# Reviewing a minibinder against a Berkelbacteria GxxExxY protein

The site on this GxxExxY protein from Candidatus Berkelbacteria poses a problem of mixed chemistry. A helix and neighboring strands present aromatic and aliphatic side chains among lysines and arginines, so a binder has to cover greasy surface while accommodating the charges beside it. All structures and effects on binding here are a model's predictions, not measured results.

Target sequence: MHNINKLSFRLIGLIYLVYNRLQYGHKEKIYQQAFEQLLLKEKNCYYKELYCPIKFEEKVVGRYYLDFLIDKKIVVELKVADDIYPKHIKQVLNYLKARSIKLGLIFAVSKDSVKIKRLINT

Starting binder, 94 residues: MEVEELIEEVKELSDDPDDLEEAFKFYDEVGKSGVKNLISLAKVVLEGDVEEFREDNIEILAAILNILKKNDIPEKDKKEILEMVKETIKKLKK

Predicted complex (target, then binder):
Amino acid sequence: MHNINKLSFRLIGLIYLVYNRLQYGHKEKIYQQAFEQLLLKEKNCYYKELYCPIKFEEKVVGRYYLDFLIDKKIVVELKVADDIYPKHIKQVLNYLKARSIKLGLIFAVSKDSVKIKRLINT
Amino acid sequence: MEVEELIEEVKELSDDPDDLEEAFKFYDEVGKSGVKNLISLAKVVLEGDVEEFREDNIEILAAILNILKKNDIPEKDKKEILEMVKETIKKLKK
Repeated sequence: MHNINKLSFRLIGLIYLVYNRLQYGHKEKIYQQAFEQLLLKEKNCYYKELYCPIKFEEKVVGRYYLDFLIDKKIVVELKVADDIYPKHIKQVLNYLKARSIKLGLIFAVSKDSVKIKRLINT
Repeated sequence: MEVEELIEEVKELSDDPDDLEEAFKFYDEVGKSGVKNLISLAKVVLEGDVEEFREDNIEILAAILNILKKNDIPEKDKKEILEMVKETIKKLKK
């Protein structure tokens, strides 16, 4: 059994459930909290609000947070946006490389659909 | 029928075709979410042509085809989705 493929397959299914039940029009945090409730129901282990420091010359000058690390295997970033932009991809890939995580998923909730990007740390 | 023929092609690509029935049921929510999400899902597998995603892509293709089988999708949208499905299957057959 290739657990990481089955996990990503199921997580994609969960975002569609969130989208169908909440519909478009909520703040990003609402979709994140609903997705978290599904992780709890499915009994996934997860960390949330993954700290990502921004450094300049060895000093932390800022920070951002990624939404979830699920079963220590997949990073999930959920956004309310019309598209997935290169800066979002770079932020997730940087975290994957820094923590030796293989897979990332970005979900962009928009008015008419959920856009999905699968990222691999090679 | 074309959809059922494509389902059989996807089963032939699978290392575990019995596992595909679970994929059919898991993605029923996509069929309820509207055709644009089904198009978005078809794009995910078409754009993710790497070996690490091969089994995932096969299962998602099976789910898409099952949704097309069970739901009335406008013919224009169905044609668009099937073109992407066929292209993805062709890439997987290498």

Helices 2, 3 and 4 of the binder face the target, along with the loop leading into helix 4. Each step makes one or more replacements in the reference, the best design up to that point. Target residues are identified as such, and all others belong to the binder.

## Step 1: F53S

F53S, placed in the starting design, shifts predicted binding very unfavorably. In the loop, F53 lies against target L103 and R118, whereas serine finds no lasting partner. Farther away, Y27 loses its hydrogen bond to the backbone of target F9, and L41 leaves target Y16. Removing the ring appears to unsettle the wider interface, and the replacement is dropped.

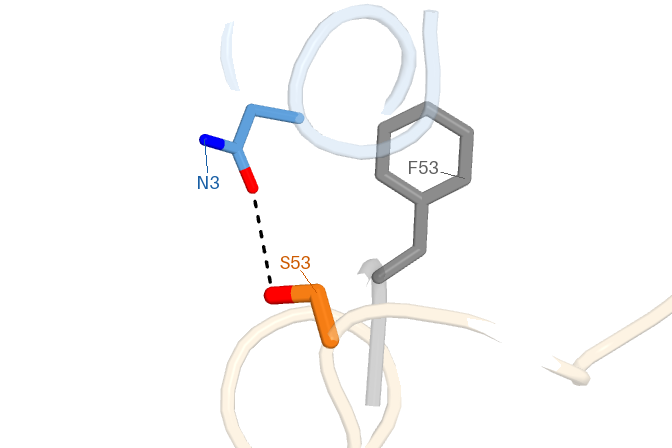
F53S near target N3, with the old binder laid onto the new pose, the old side chain gray, the new one orange and target residues blue. Here and below, any dashes link polar atoms that lie close in one sampled model; some don't hold up in repeat predictions, and the text doesn't count them.

## Step 2: V30L

With V30L, the design is predicted to bind better than the reference. Both side chains reach from helix 2 to target Y16, but the longer leucine may cover that ring more fully. E29 also settles against the same tyrosine, while S40 loses a hydrogen bond to the backbone of target V114. V30L is carried forward.

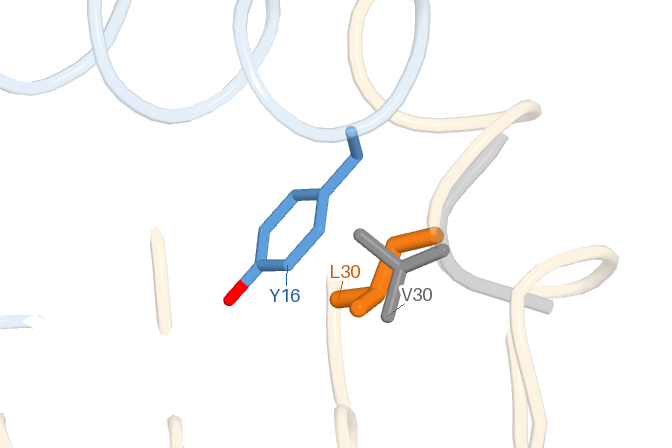
V30L with target Y16.

## Step 3: K32D

As a result of K32D, predicted affinity is lost. Lysine and aspartate alike only graze target N20 from helix 2, so direct contacts explain little. E22 gains a salt bridge to target R10, but E29 loses its contact with target Y16 and its hydrogen bond to target N20, perhaps disturbed by the new negative charge nearby. K32 stays.

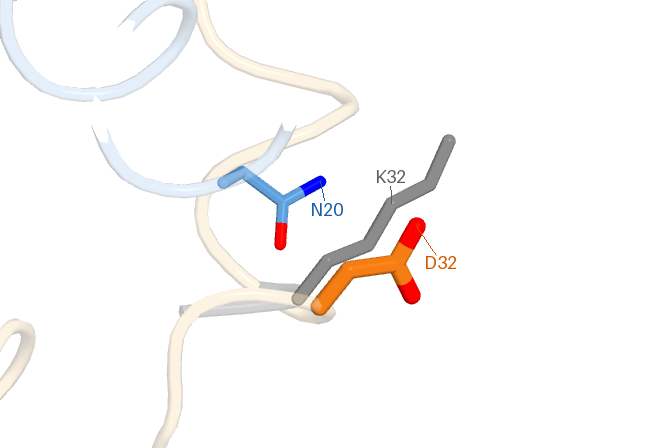
K32D with target N20.

## Step 4: E59L

When E59L is introduced, modelled binding improves. On helix 4, glutamate rests against target K6 and F9 and forms a salt bridge with the lysine. Leucine gives up the bridge but still touches both residues. A nonpolar neighbor for the aromatic ring is apparently worth more than this ion pair, and E59L joins the reference.

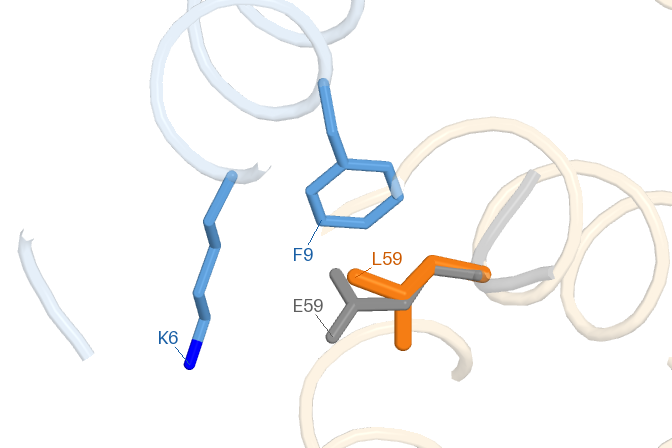
E59L with target K6 and F9.

## Step 5: K36Q/F53D

The expected effect of K36Q/F53D on affinity is detrimental. On helix 3, Q36 still touches target D112 but cannot keep the lysine's salt bridge. D53 forms a salt bridge with target R118 while surrendering the ring's contacts with target L103 and I120. Either replacement could be responsible, although the lost nonpolar contact echoes step 1. Neither is kept.

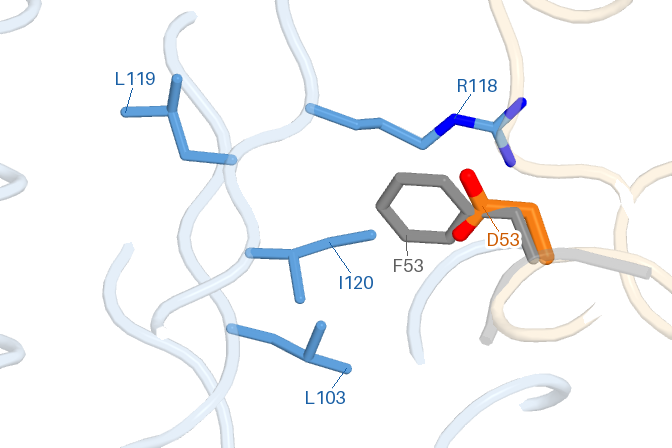
F53D with target L103, R118, L119 and I120.

## Step 6: F53S

F53S, now placed in the V30L/E59L reference, shifts predicted binding unfavorably. Where phenylalanine spans target L103, R118 and I120, serine merely brushes target N5 and R118. The penalty is smaller than in step 1, but it again suggests that this patch needs a large side chain. F53 remains.

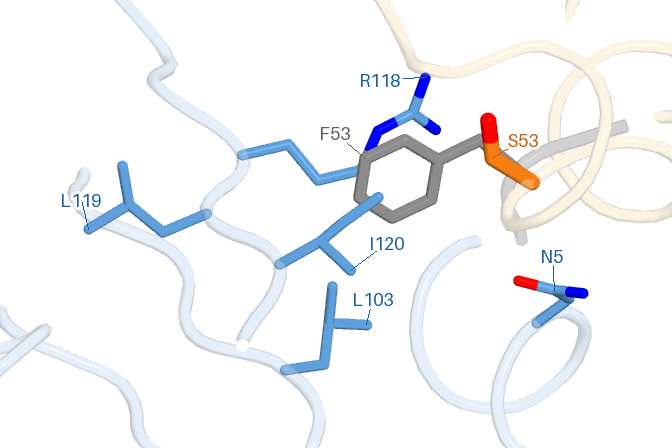
F53S with target N5, L103, R118, L119 and I120.

## Step 7: N57F

The N57F variant is predicted to bind far worse than the reference. N57, on helix 4, hydrogen-bonds to target R118, which phenylalanine cannot do. The ring may also be too bulky here, but the model cannot place this binder with confidence, so its contacts offer no test of either idea. N57 is retained.

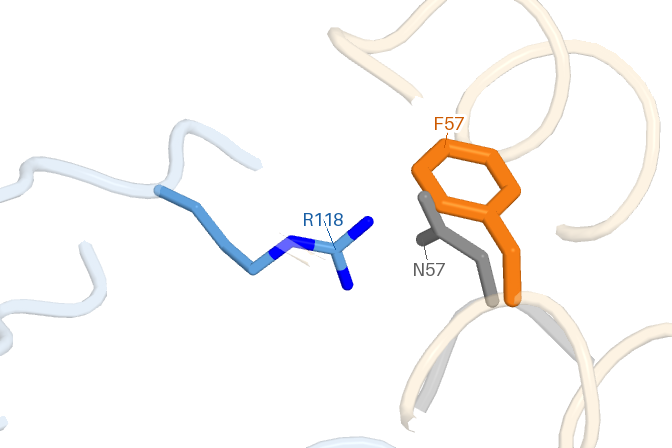
N57F with target R118.

## Step 8: E52L/D56E

Through E52L/D56E, predicted affinity is gained. In the loop, L52 gives up the glutamate's contact and salt bridge with target K102, stays against target I120 and makes a backbone hydrogen bond to target N5.

On helix 4, D56 hydrogen-bonds to target S8 and touches target F9. The longer E56 keeps these interactions and adds a salt bridge to target R118, along with hydrogen bonds to target N5 and the backbone of target F9. Neighboring E55 also engages target N5. Better reach is a plausible explanation, but neither replacement is tested alone, and both are carried forward.

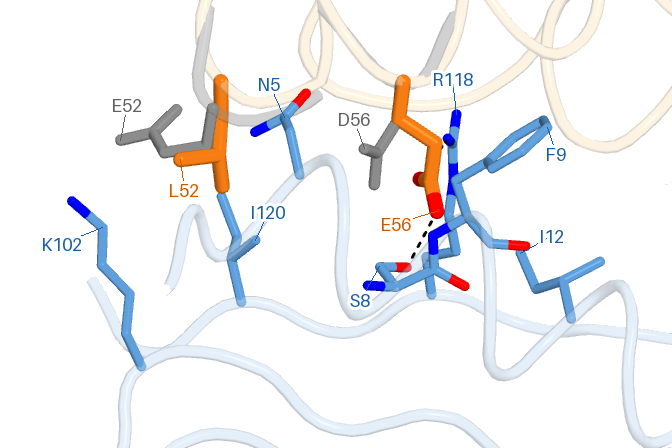
D56E and E52L with target N5, S8, F9, I12, K102, R118 and I120.

## Step 9: L41Q

When L41Q enters the reference, computed binding declines sharply. L41 on helix 3 sits against target Y16, while glutamine contacts target I116 instead. Y27 also comes away from target I12, and N37 from target Y19. A polar amide probably fits poorly among these greasy side chains, so leucine stays.

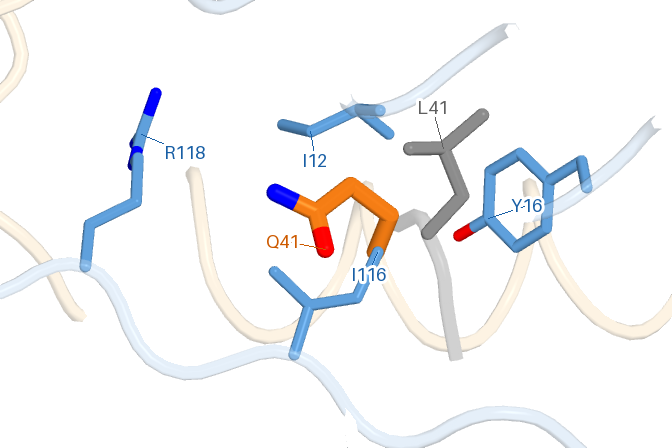
L41Q with target I12, Y16, I116 and R118.

## Step 10: F53Y

No effect on affinity is expected from F53Y. Tyrosine covers target L103, R118 and I120 as phenylalanine does, and its hydroxyl finds no evident partner. Set beside the serine and aspartate variants, this suggests that the ring is what matters. With no predicted gain, the reference keeps F53.

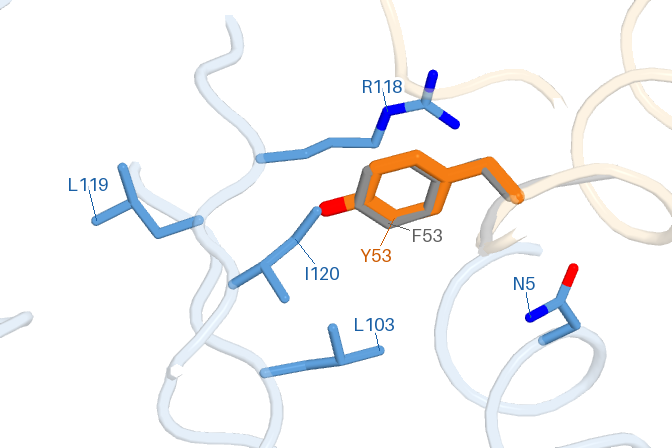
F53Y with target N5, L103, R118, L119 and I120.

## Step 11: E29V/E56R

E29V/E56R moves predicted binding far in the unfavorable direction. On helix 2, V29 trades a salt bridge with target R21 for contact with target L17 and N20. R56 lies along target N5, K6 and F9 but loses the glutamate's hydrogen bonds and its salt bridge to target R118. Putting a positive charge among basic target residues is a likely cost, though the paired replacements cannot be separated. Both are discarded.

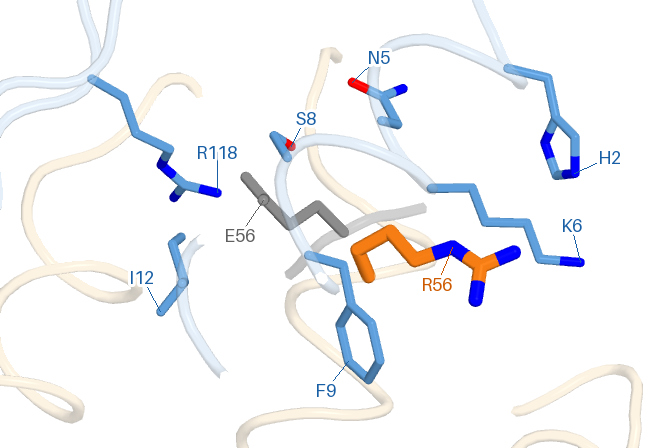
E56R with target H2, N5, K6, S8, F9, I12 and R118.

## Step 12: E29D

E29D is predicted to bind about as well as the reference. The shorter acid loses the salt bridge to target R21 and only skims target L17, N20 and R21, while E55 gains a bridge to target K6. The bridge from E29 thus seems dispensable, which points toward position 56 in the previous step without clearing V29. E29 stays.

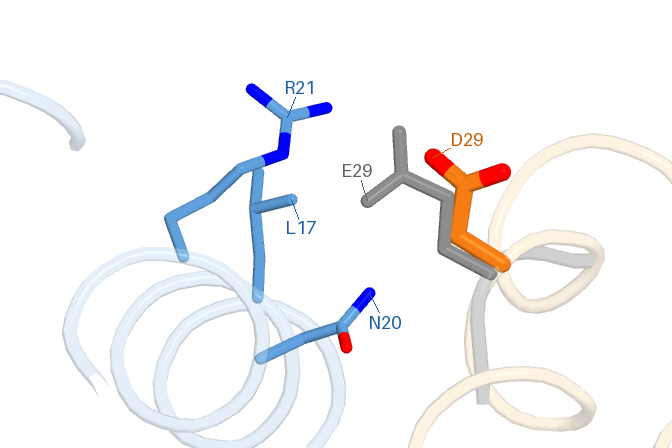
E29D with target L17, N20 and R21.

## Step 13: E56N

As a result of E56N, the design loses predicted affinity. Asparagine still hydrogen-bonds to target N5, S8 and R118, but it forms no salt bridge and no longer reaches target F9. The backbone hydrogen bonds from L52 and E55 to target N5 also disappear. Polarity alone seems insufficient, with charge, length or both favoring E56, which is retained.

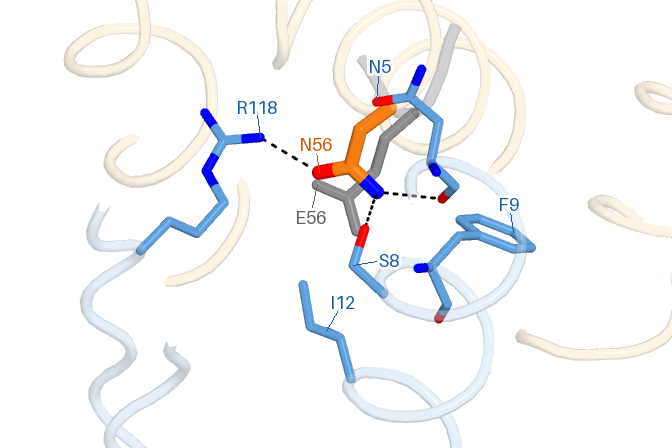
E56N with target N5, S8, F9, I12 and R118.

## Step 14: V44Y

When V44Y is introduced, modelled binding holds steady. From helix 3, valine contacts target I116 and R118, and its backbone hydrogen-bonds to that arginine. Tyrosine touches both, also hydrogen-bonds to the arginine and extends to target I12. Meanwhile, E56 loses its bond to the backbone of target F9, possibly offsetting the added contact. V44 remains.

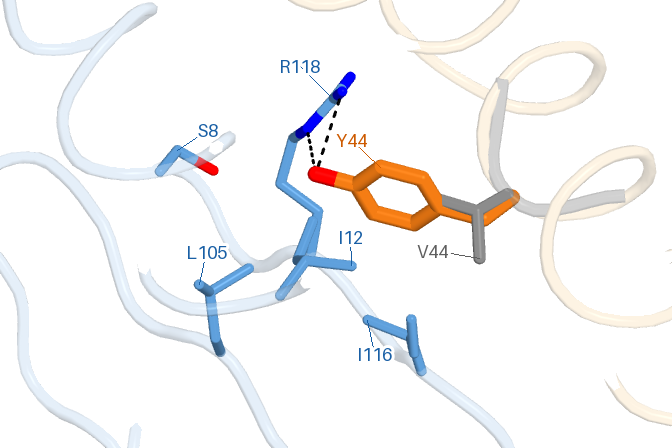
V44Y with target S8, I12, L105, I116 and R118.

## Step 15: E22D

The expected effect of E22D on affinity is negligible. E22 on helix 2 forms a salt bridge with target R10, whereas the shorter aspartate keeps no stable contact. This ion pair probably contributes little, as is common where water competes for the charges. The reference is unchanged.

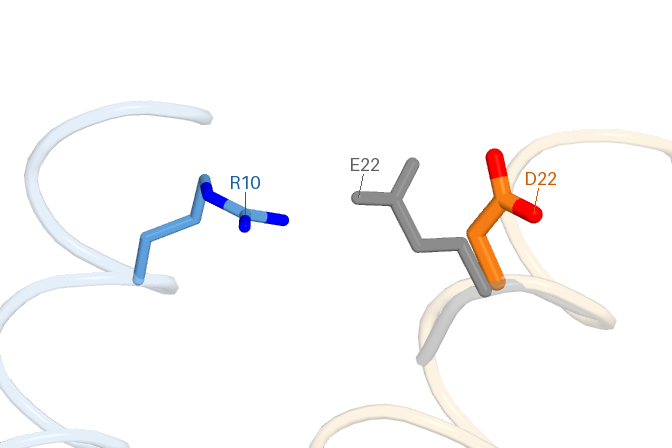
E22D with target R10.

## Step 16: S40V

S40V leaves predicted binding about where it was. Serine on helix 3 hydrogen-bonds to the backbone of target V114. Valine cannot, and sits only loosely near target Y16 and the strand from target S113 to I116. Either the bond is worth little or weak nonpolar contact makes up for it. S40 is kept.

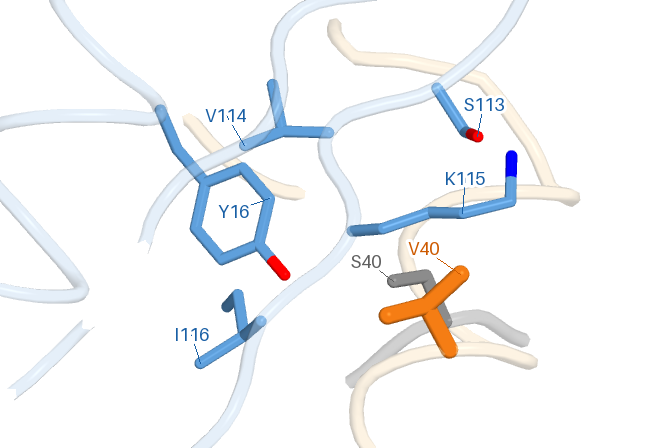
S40V with target Y16, S113, V114, K115 and I116.

## Step 17: V44A/E55K

With V44A/E55K, predicted binding is far worse than in the reference. A44 still touches target I116 but loses both the contact and the backbone hydrogen bond with target R118. On helix 4, K55 stays with target N5 but loses the glutamate's hydrogen bond to target N3 and its contact with target K6. Reduced packing and repulsion from that lysine could each contribute, and neither is isolated. Both replacements are dropped.

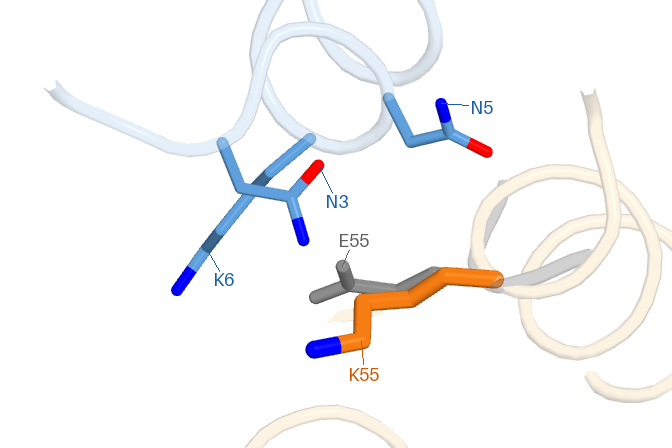
E55K with target N3, N5 and K6.

## The resulting design

The best design is the step 8 reference, carrying V30L/E52L/D56E/E59L. It is predicted to bind far better than the starting binder, and its interface is modelled with confidence.

Final sequence: MEVEELIEEVKELSDDPDDLEEAFKFYDELGKSGVKNLISLAKVVLEGDVELFREENILILAAILNILKKNDIPEKDKKEILEMVKETIKKLKK

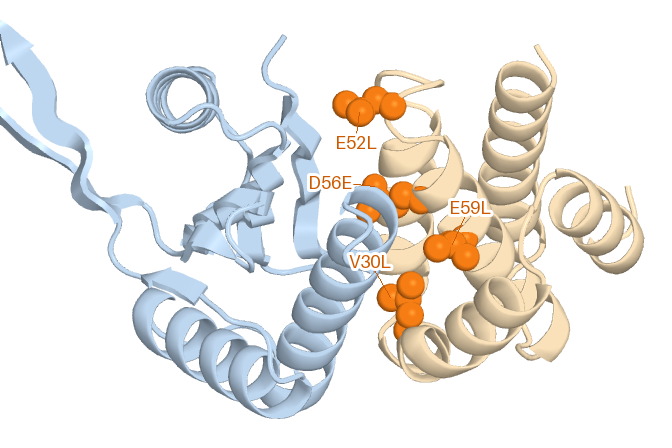
The whole final complex, with the target pale blue, the binder pale orange and side chains that differ from the start as orange spheres.

## What this target wants from a binder

The predictions favor substantial nonpolar side chains on the target's greasy patches. That means leucine at binder positions 30 and 41 against target Y16, leucine at 59 against target F9, and phenylalanine or tyrosine at 53 over target L103, R118 and I120. F26 and Y27 also lie along the target helix, but their contributions are untested.

Around target N5, S8 and R118, the predictions favor polar partners: glutamate at binder position 56, adopted together with L52, and asparagine at 57. Binder position 44 accepts valine or tyrosine. The salt bridges from E22 and E29 and the hydrogen bond from S40 appear more negotiable.

The replacements to avoid, on these predictions, are small polar residues at binder position 53, glutamine at 41, asparagine at 56, phenylalanine at 57 and aspartate at 32. Positive charge at 55 or 56, alanine at 44, valine at 29 and glutamine at 36 also call for caution, though each appears only as part of an unfavorable pair.